Nanobody variants against a uracil-DNA glycosylase-like protein

The target is a uracil-DNA glycosylase-like domain-containing protein from Bacteroidota.

Target sequence: MRKIAFDPIVNKDCKVLILGTMPSEESLRKQERYGHKSNQFWRIIFTLFGEELPDSYKEKSDFLIKKNIAIWDVLESCEGKGSLDSSIKNEKPNNFKKFFKEYPQIEHIFFTSKKAEEFYKKYVGFDTKKKFITLPSPSSANARMTLDQKIEQWKILAEIVNSY

Starting nanobody, numbered sequentially and not by an antibody scheme: QVQLVESGGGLVQPGGSLRLSCAASGFPFGLYTMYWVRQPPGKGLEWVSGIMGTGGYQIYADSVEGRFTIIRDNDKKMVYLQMTSLKTEDTAVYYCAKGRSGVGVGSYDYEGQGTQVTVSS

In silico complex, binder last:
């Protein structure tokens, strides 16, 4: 069964781009990025900016735009079995050449996993004019790091966004 | 400003064919999923078809699969719906729709007036 990623959240004011590989099956089911209840992405984001985590996905998404943070995924679509991320096959990337032509002001790209970085390198390659930073995965499957340790490593995202 | 302008509707007999067009502007067209949705007389909106931003994957409602084909031309910023083997049940106002930012398949906005398709003997 083919999995379809989400459309981007972005505008001309965005300063940075956050990239995951592909929405999880729970995120696809909920139609919410990072929608698995155990995923710490939203808690990390709101903690970085000192704000209370809202309940609704719309408020979470609007907050990203308010902070000039774009969000997308490396893959537009892929095939794979539900429980096996290593089973990703026939992956098709999003068109980043067109994306950066439209949003050339975005020069800092943050991967939310090593897999996202690997797929981006494979299909897009690293432009020497951009900065690429891989952050520790916000998934609960990243049990090697506490939430506070993840937040500490994610602070660079807020520092870059706030530098303006 | 997002603008979607549908055209190509008309009166056609059962079994006939028709091609709808949608001209899009005001957003980075090739980055977004595009849809066709329809409103049959006296009924709510129902989803018909979708096509990914690159054009690399298409999806269809069960009721139209095998009969309708969604196509996009990213250079011309156009979406098409090629309809064949039309049935009276396909009578509806057809709308072109843009995928909603930050969500996946099945969530969309529509901005146009639509184009009427009437399938009748």

All structures and binding outcomes here are computed predictions, and none has been measured in an experiment.

Does Tyr32Phe hurt the nanobody's predicted binding?

Result: No, it is essentially unchanged. The binder's Tyr32 rests against target Asp7 and Pro8, and phenylalanine does the same without the hydroxyl, which suggests that the hydroxyl adds little. The starting design remains the reference, the best design so far, on which the next swap is made.

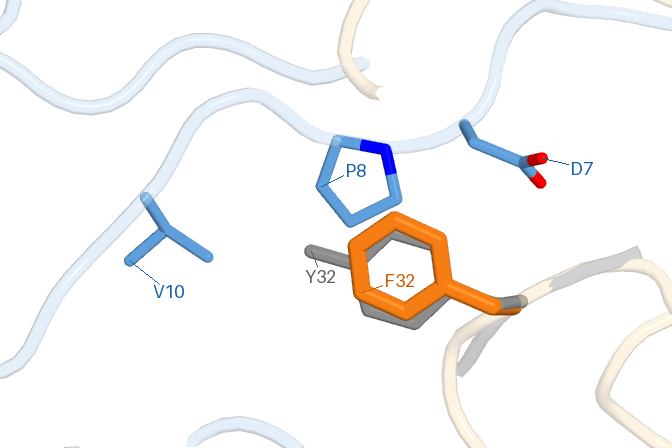
Tyr32Phe beside target Asp7, Pro8 and Val10, with the old side chain gray, the new one orange and target residues blue. Throughout, dashed lines are the polar contacts of just the one model drawn; the discussion ignores those that don't recur across predictions.

Does Gly53Ser represent an improvement in modelled binding?

Result: No, a large regression. The binder's Gly53 only grazes target Glu76, and with serine there the complex cannot be placed with confidence. The loop may need glycine's small size or backbone freedom, though the contacts do not settle this.

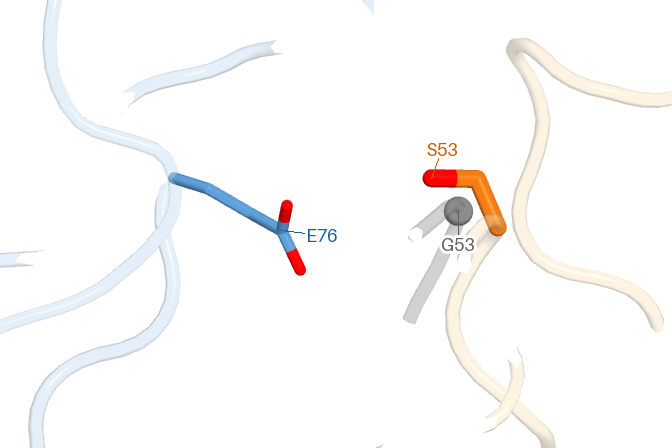
Gly53Ser, shown with target Glu76.

How does Gly53Ile fare compared with the reference?

Result: It is predicted to fare far worse. A bulky, branched side chain replaces the glycine near target Glu76, and again no reliable pose emerges. Since small polar serine and large hydrophobic isoleucine both fail, the trouble may lie in having a side chain here at all.

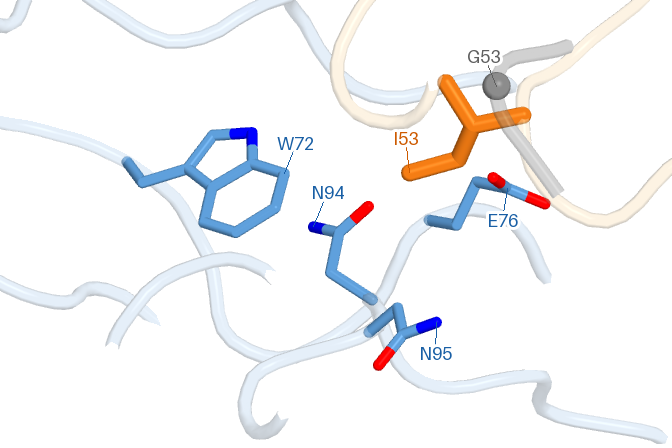
Gly53Ile laid onto the reference pose, with target Trp72, Glu76, Asn94 and Asn95.

Is Arg100Tyr expected to hurt binding?

Result: Yes, severely. The binder's Arg100 hardly reaches target Asp7, yet the tyrosine variant has no dependable binding arrangement. So faint a contact does not explain the loss. Arginine might offer a useful positive charge near the aspartate, or help shape its own loop.

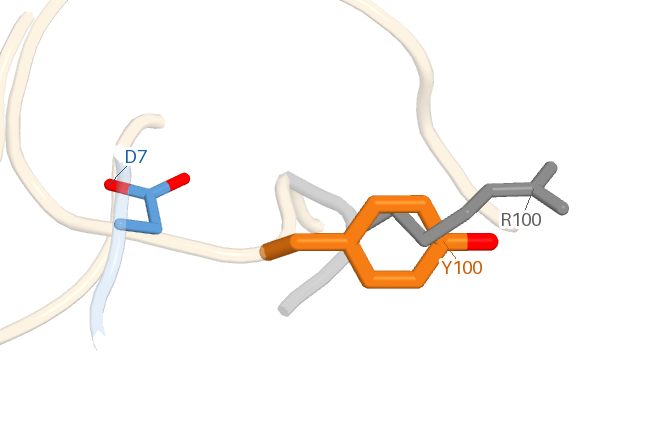
Arg100Tyr laid onto the reference pose, with target Asp7.

Is Tyr57Glu an improvement in predicted binding?

Result: No, it is a large step back. The binder's Tyr57 lies against target Arg2 and Ile4, whereas the glutamate variant's placement is uncertain. An acid might seem a natural partner for arginine, but its charge may be poorly suited to the hydrophobic isoleucine alongside.

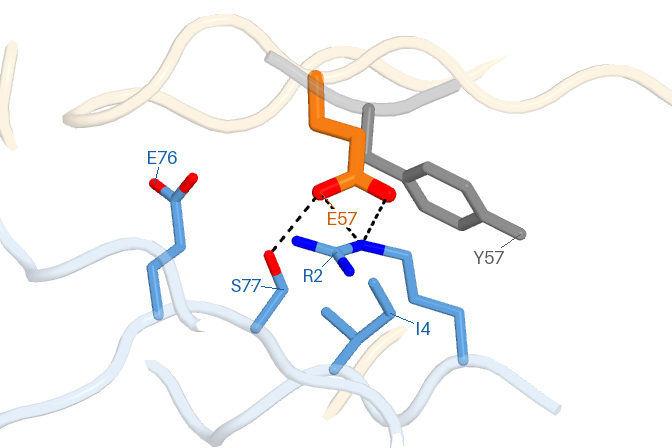
Tyr57Glu with target Arg2, Ile4, Glu76 and Ser77.

How does Met52Thr fare against the reference?

Result: It fares far better in the prediction and becomes the new reference. The binder's Met52 sits against target Ile4 and Glu76. Threonine keeps both contacts and adds a hydrogen bond to Glu76. With a methyl group and a hydroxyl on one short side chain, it plausibly suits a spot that is partly hydrophobic and partly acidic.

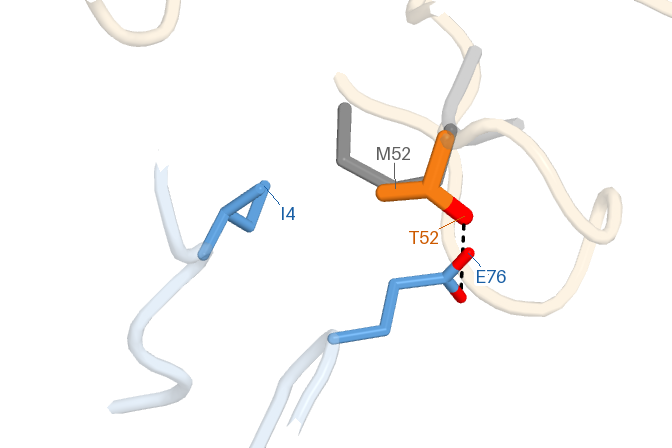
Met52Thr with target Ile4 and Glu76.

With Thr52 in place, does Tyr57Thr hurt modelled binding?

Result: No, it helps, and the swap is carried forward. The binder's tyrosine leans on target Arg2 and Ile4, while threonine keeps Ile4 and forms a hydrogen bond to target Ser77. Elsewhere, binder Pro28 loses its packing with target Tyr103, as does binder Thr54 with target Lys92. The new bond may outweigh those losses, and unlike glutamate, threonine brings no charge next to the isoleucine.

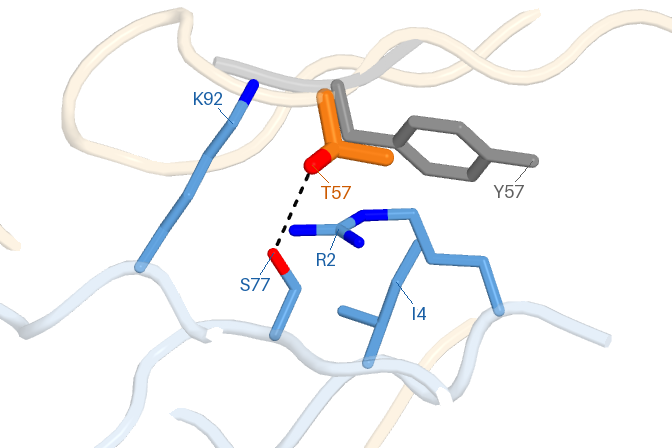
Tyr57Thr with target Arg2, Ile4, Ser77 and Lys92.

Does adding Gly99Lys improve predicted binding?

Result: Yes, an improvement, and Lys99 joins Thr52 and Thr57 in the reference. Glycine only brushes target Asp7, whereas the long lysine side chain can donate a hydrogen bond to target Gln31. Packing also appears between binder Thr57 and target Arg2, binder Val103 and target Lys58, and binder Val105 and target Lys30.

In exchange, binder Thr33 loses a hydrogen bond to target Asp7, and binder Gly102 loses its backbone bonds to target Asp7 and Tyr57. The binder's long loop seems to resettle, so the gain may come from more than lysine's own bond.

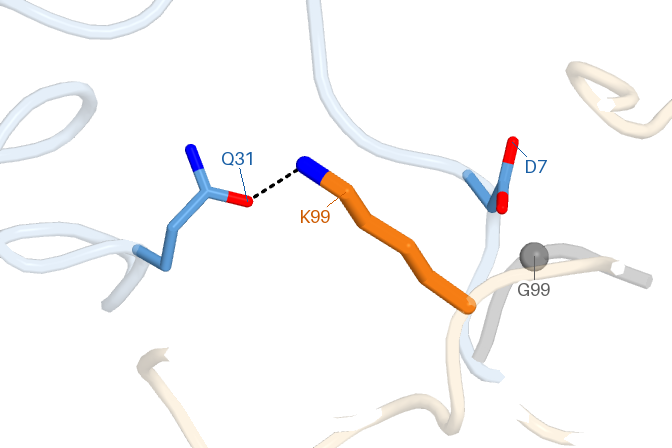
Gly99Lys with target Asp7 and Gln31.

How does Tyr32Phe fare when made on this updated reference?

Result: About equally, by prediction, so tyrosine stays. As in the first round, either ring lies against target Asp7 and Pro8. The hydroxyl looks dispensable in both backgrounds.

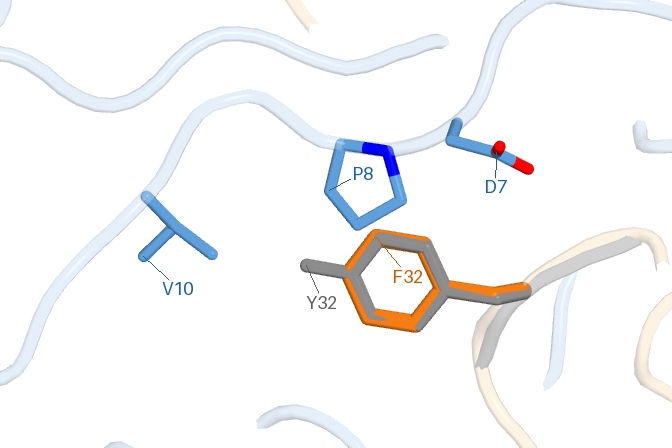
Tyr32Phe with target Asp7, Pro8 and Val10.

Does Val103Gly hurt computed binding?

Result: No, it is essentially unchanged, and the reference keeps valine. The binder's Val103 touches target Lys58, while glycine makes no consistent contact with the target. This packing apparently contributes little: a contact can be visible in a structure without being important.

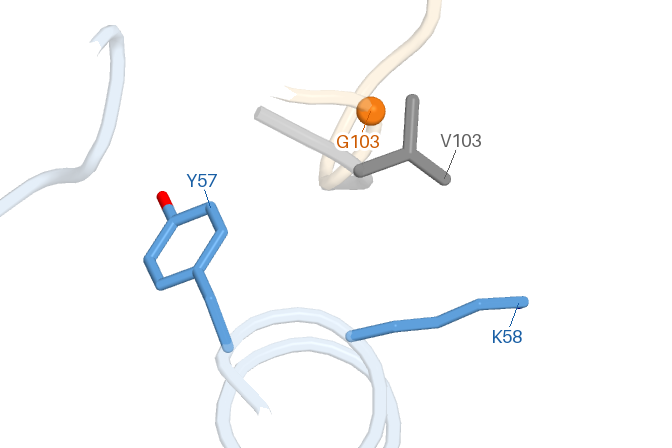
Val103Gly with the target's Tyr57 and Lys58.

Does Tyr32Thr represent an improvement in predicted binding?

Result: No, a regression. Where the binder's ring covers target Asp7 and Pro8, threonine just skims Asp7. Binder Thr33 regains its hydrogen bond to target Asp7, and binder Val103 loses contact with target Lys58. Aromatic rings often stack well on proline, and threonine is probably too short to stand in.

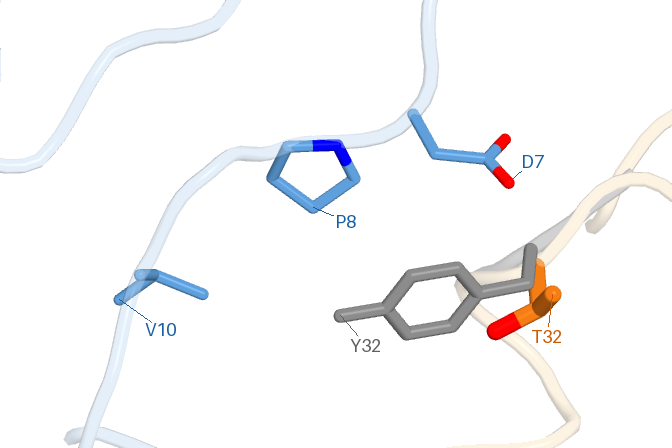
Tyr32Thr with target Asp7, Pro8 and Val10.

How does Tyr32Gln compare with the reference?

Result: It is predicted to fare worse. Glutamine keeps the packing against target Asp7 but misses Pro8, with the same changes at binder Thr33 and Val103 as in the previous round. Tyrosine and phenylalanine reach the proline and do equally well, while threonine and glutamine miss it and fall behind. That points to the ring's contact with target Pro8 as the useful feature.

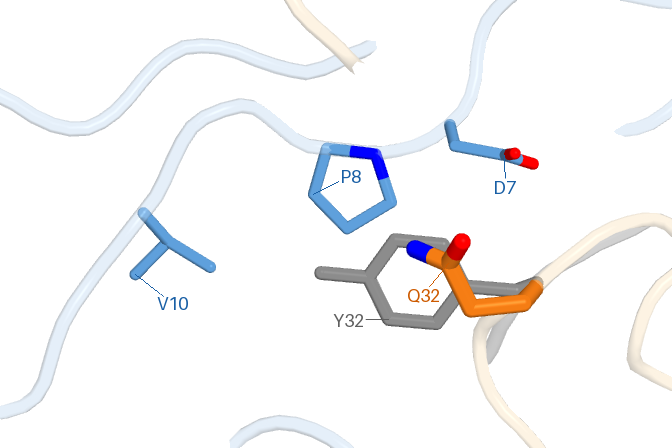
Tyr32Gln with target Asp7, Pro8 and Val10.

Does Gly104Tyr hurt the nanobody's modelled binding?

Result: Yes, it hurts. The binder's Gly104 lightly touches target Lys30, Gln31, Glu32 and Tyr57, whereas tyrosine manages only a glancing contact with Gln31. The large ring gains no firm packing and may keep the loop from lying close to the surface, although contacts this faint leave the cause uncertain.

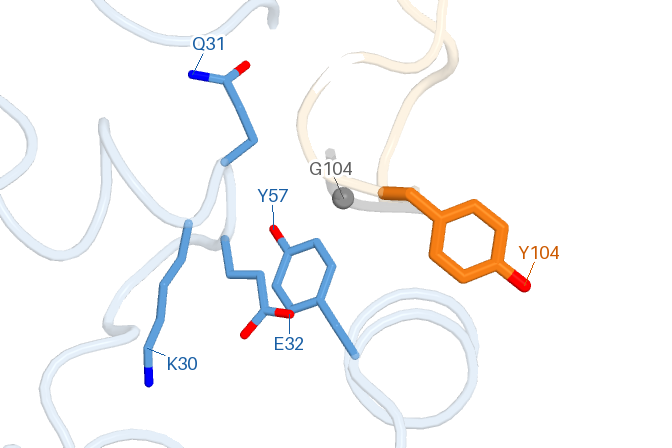
Gly104Tyr with target Lys30, Gln31, Glu32 and Tyr57.

Is Gly106Arg an improvement on the reference?

Result: No, predicted binding is neither better nor worse, and glycine stays. The binder's Gly106 has no stable target contact, and arginine only grazes target Gln31. Meanwhile, binder Val105 loses its packing against target Lys30 and Gln31. There appears to be room for a long side chain, but no net benefit from this one.

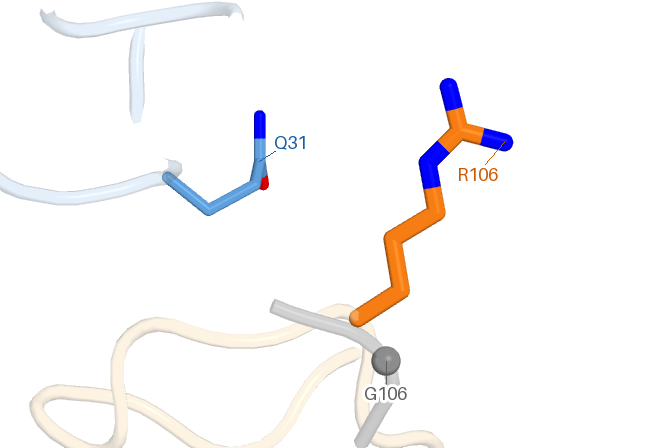
Gly106Arg with target Gln31.

Briefly, how does Thr52His fare compared with the reference?

Result: Far worse in the prediction, so threonine stays. Histidine still packs against and hydrogen-bonds to target Glu76, and adds a bond to target Asn94, but it loses target Ile4. Hydrogen bonds also appear from binder Thr33, Thr57 and Gly102 to target Asp7, Glu76 and Lys58, respectively. Lost are the bonds from binder Thr54's backbone to target Glu76 and from binder Thr57 to target Arg2, along with binder Val103's packing against target Lys58.

The rigid ring probably fits poorly and displaces its neighbours, and new hydrogen bonds do not make up for it. Reaching target Ile4 cannot be the whole story at this position, since methionine does so and still trails threonine by far.

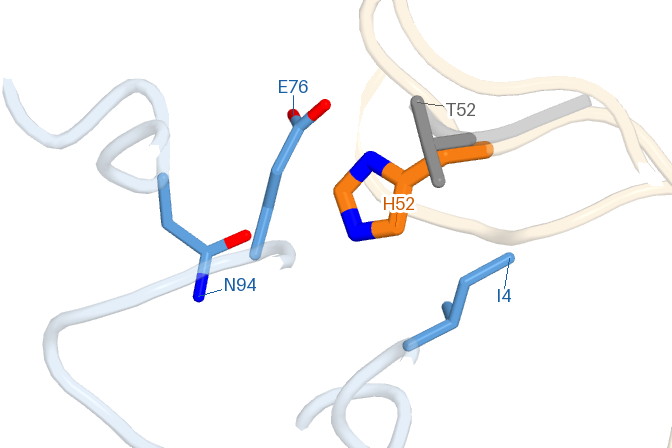
Thr52His with target Ile4, Glu76 and Asn94.

The best design of the series is Met52Thr+Tyr57Thr+Gly99Lys. It is predicted to bind far better than the start, and its interface is modelled with confidence.

Final sequence: QVQLVESGGGLVQPGGSLRLSCAASGFPFGLYTMYWVRQPPGKGLEWVSGITGTGGTQIYADSVEGRFTIIRDNDKKMVYLQMTSLKTEDTAVYYCAKKRSGVGVGSYDYEGQGTQVTVSS

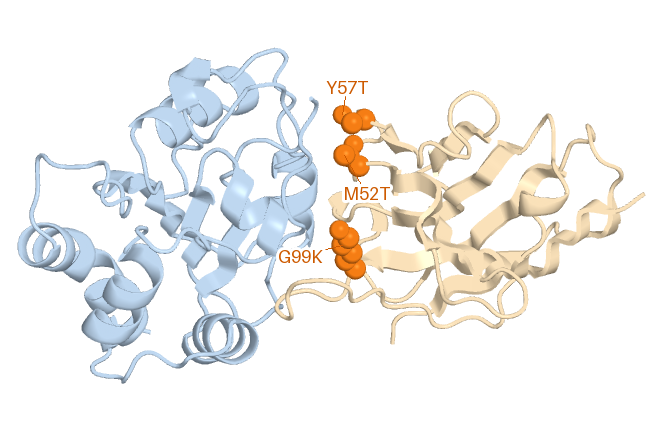
The whole final complex, with the target pale blue, the binder pale orange and the side chains from Met52Thr+Tyr57Thr+Gly99Lys as orange spheres.

What, then, does this target want from a binder? Around target Ile4 and Glu76, the predictions favor compact side chains that can both pack and hydrogen-bond. Binder Thr52 gives the largest gain, touching Ile4 and bonding to Glu76, which binder Gly53 and Thr54 also hold. Binder Thr57 touches the same isoleucine and bonds to target Arg2 and Ser77.

Elsewhere, the predictions favor lysine at binder position 99, reaching target Gln31, and tyrosine or phenylalanine at binder position 32, covering target Asp7 and Pro8. Binder Pro28 rests against target Glu102, and binder Leu31 against target Lys98 and Phe99, though no swap tests their worth. Glycine at binder position 103 and arginine at 106 are each tolerated without gain.

On the binder, the predictions favor keeping Gly53, Arg100 and Gly104, and avoiding the larger methionine or histidine at 52, glutamate at 57, and loss of the aromatic ring at 32.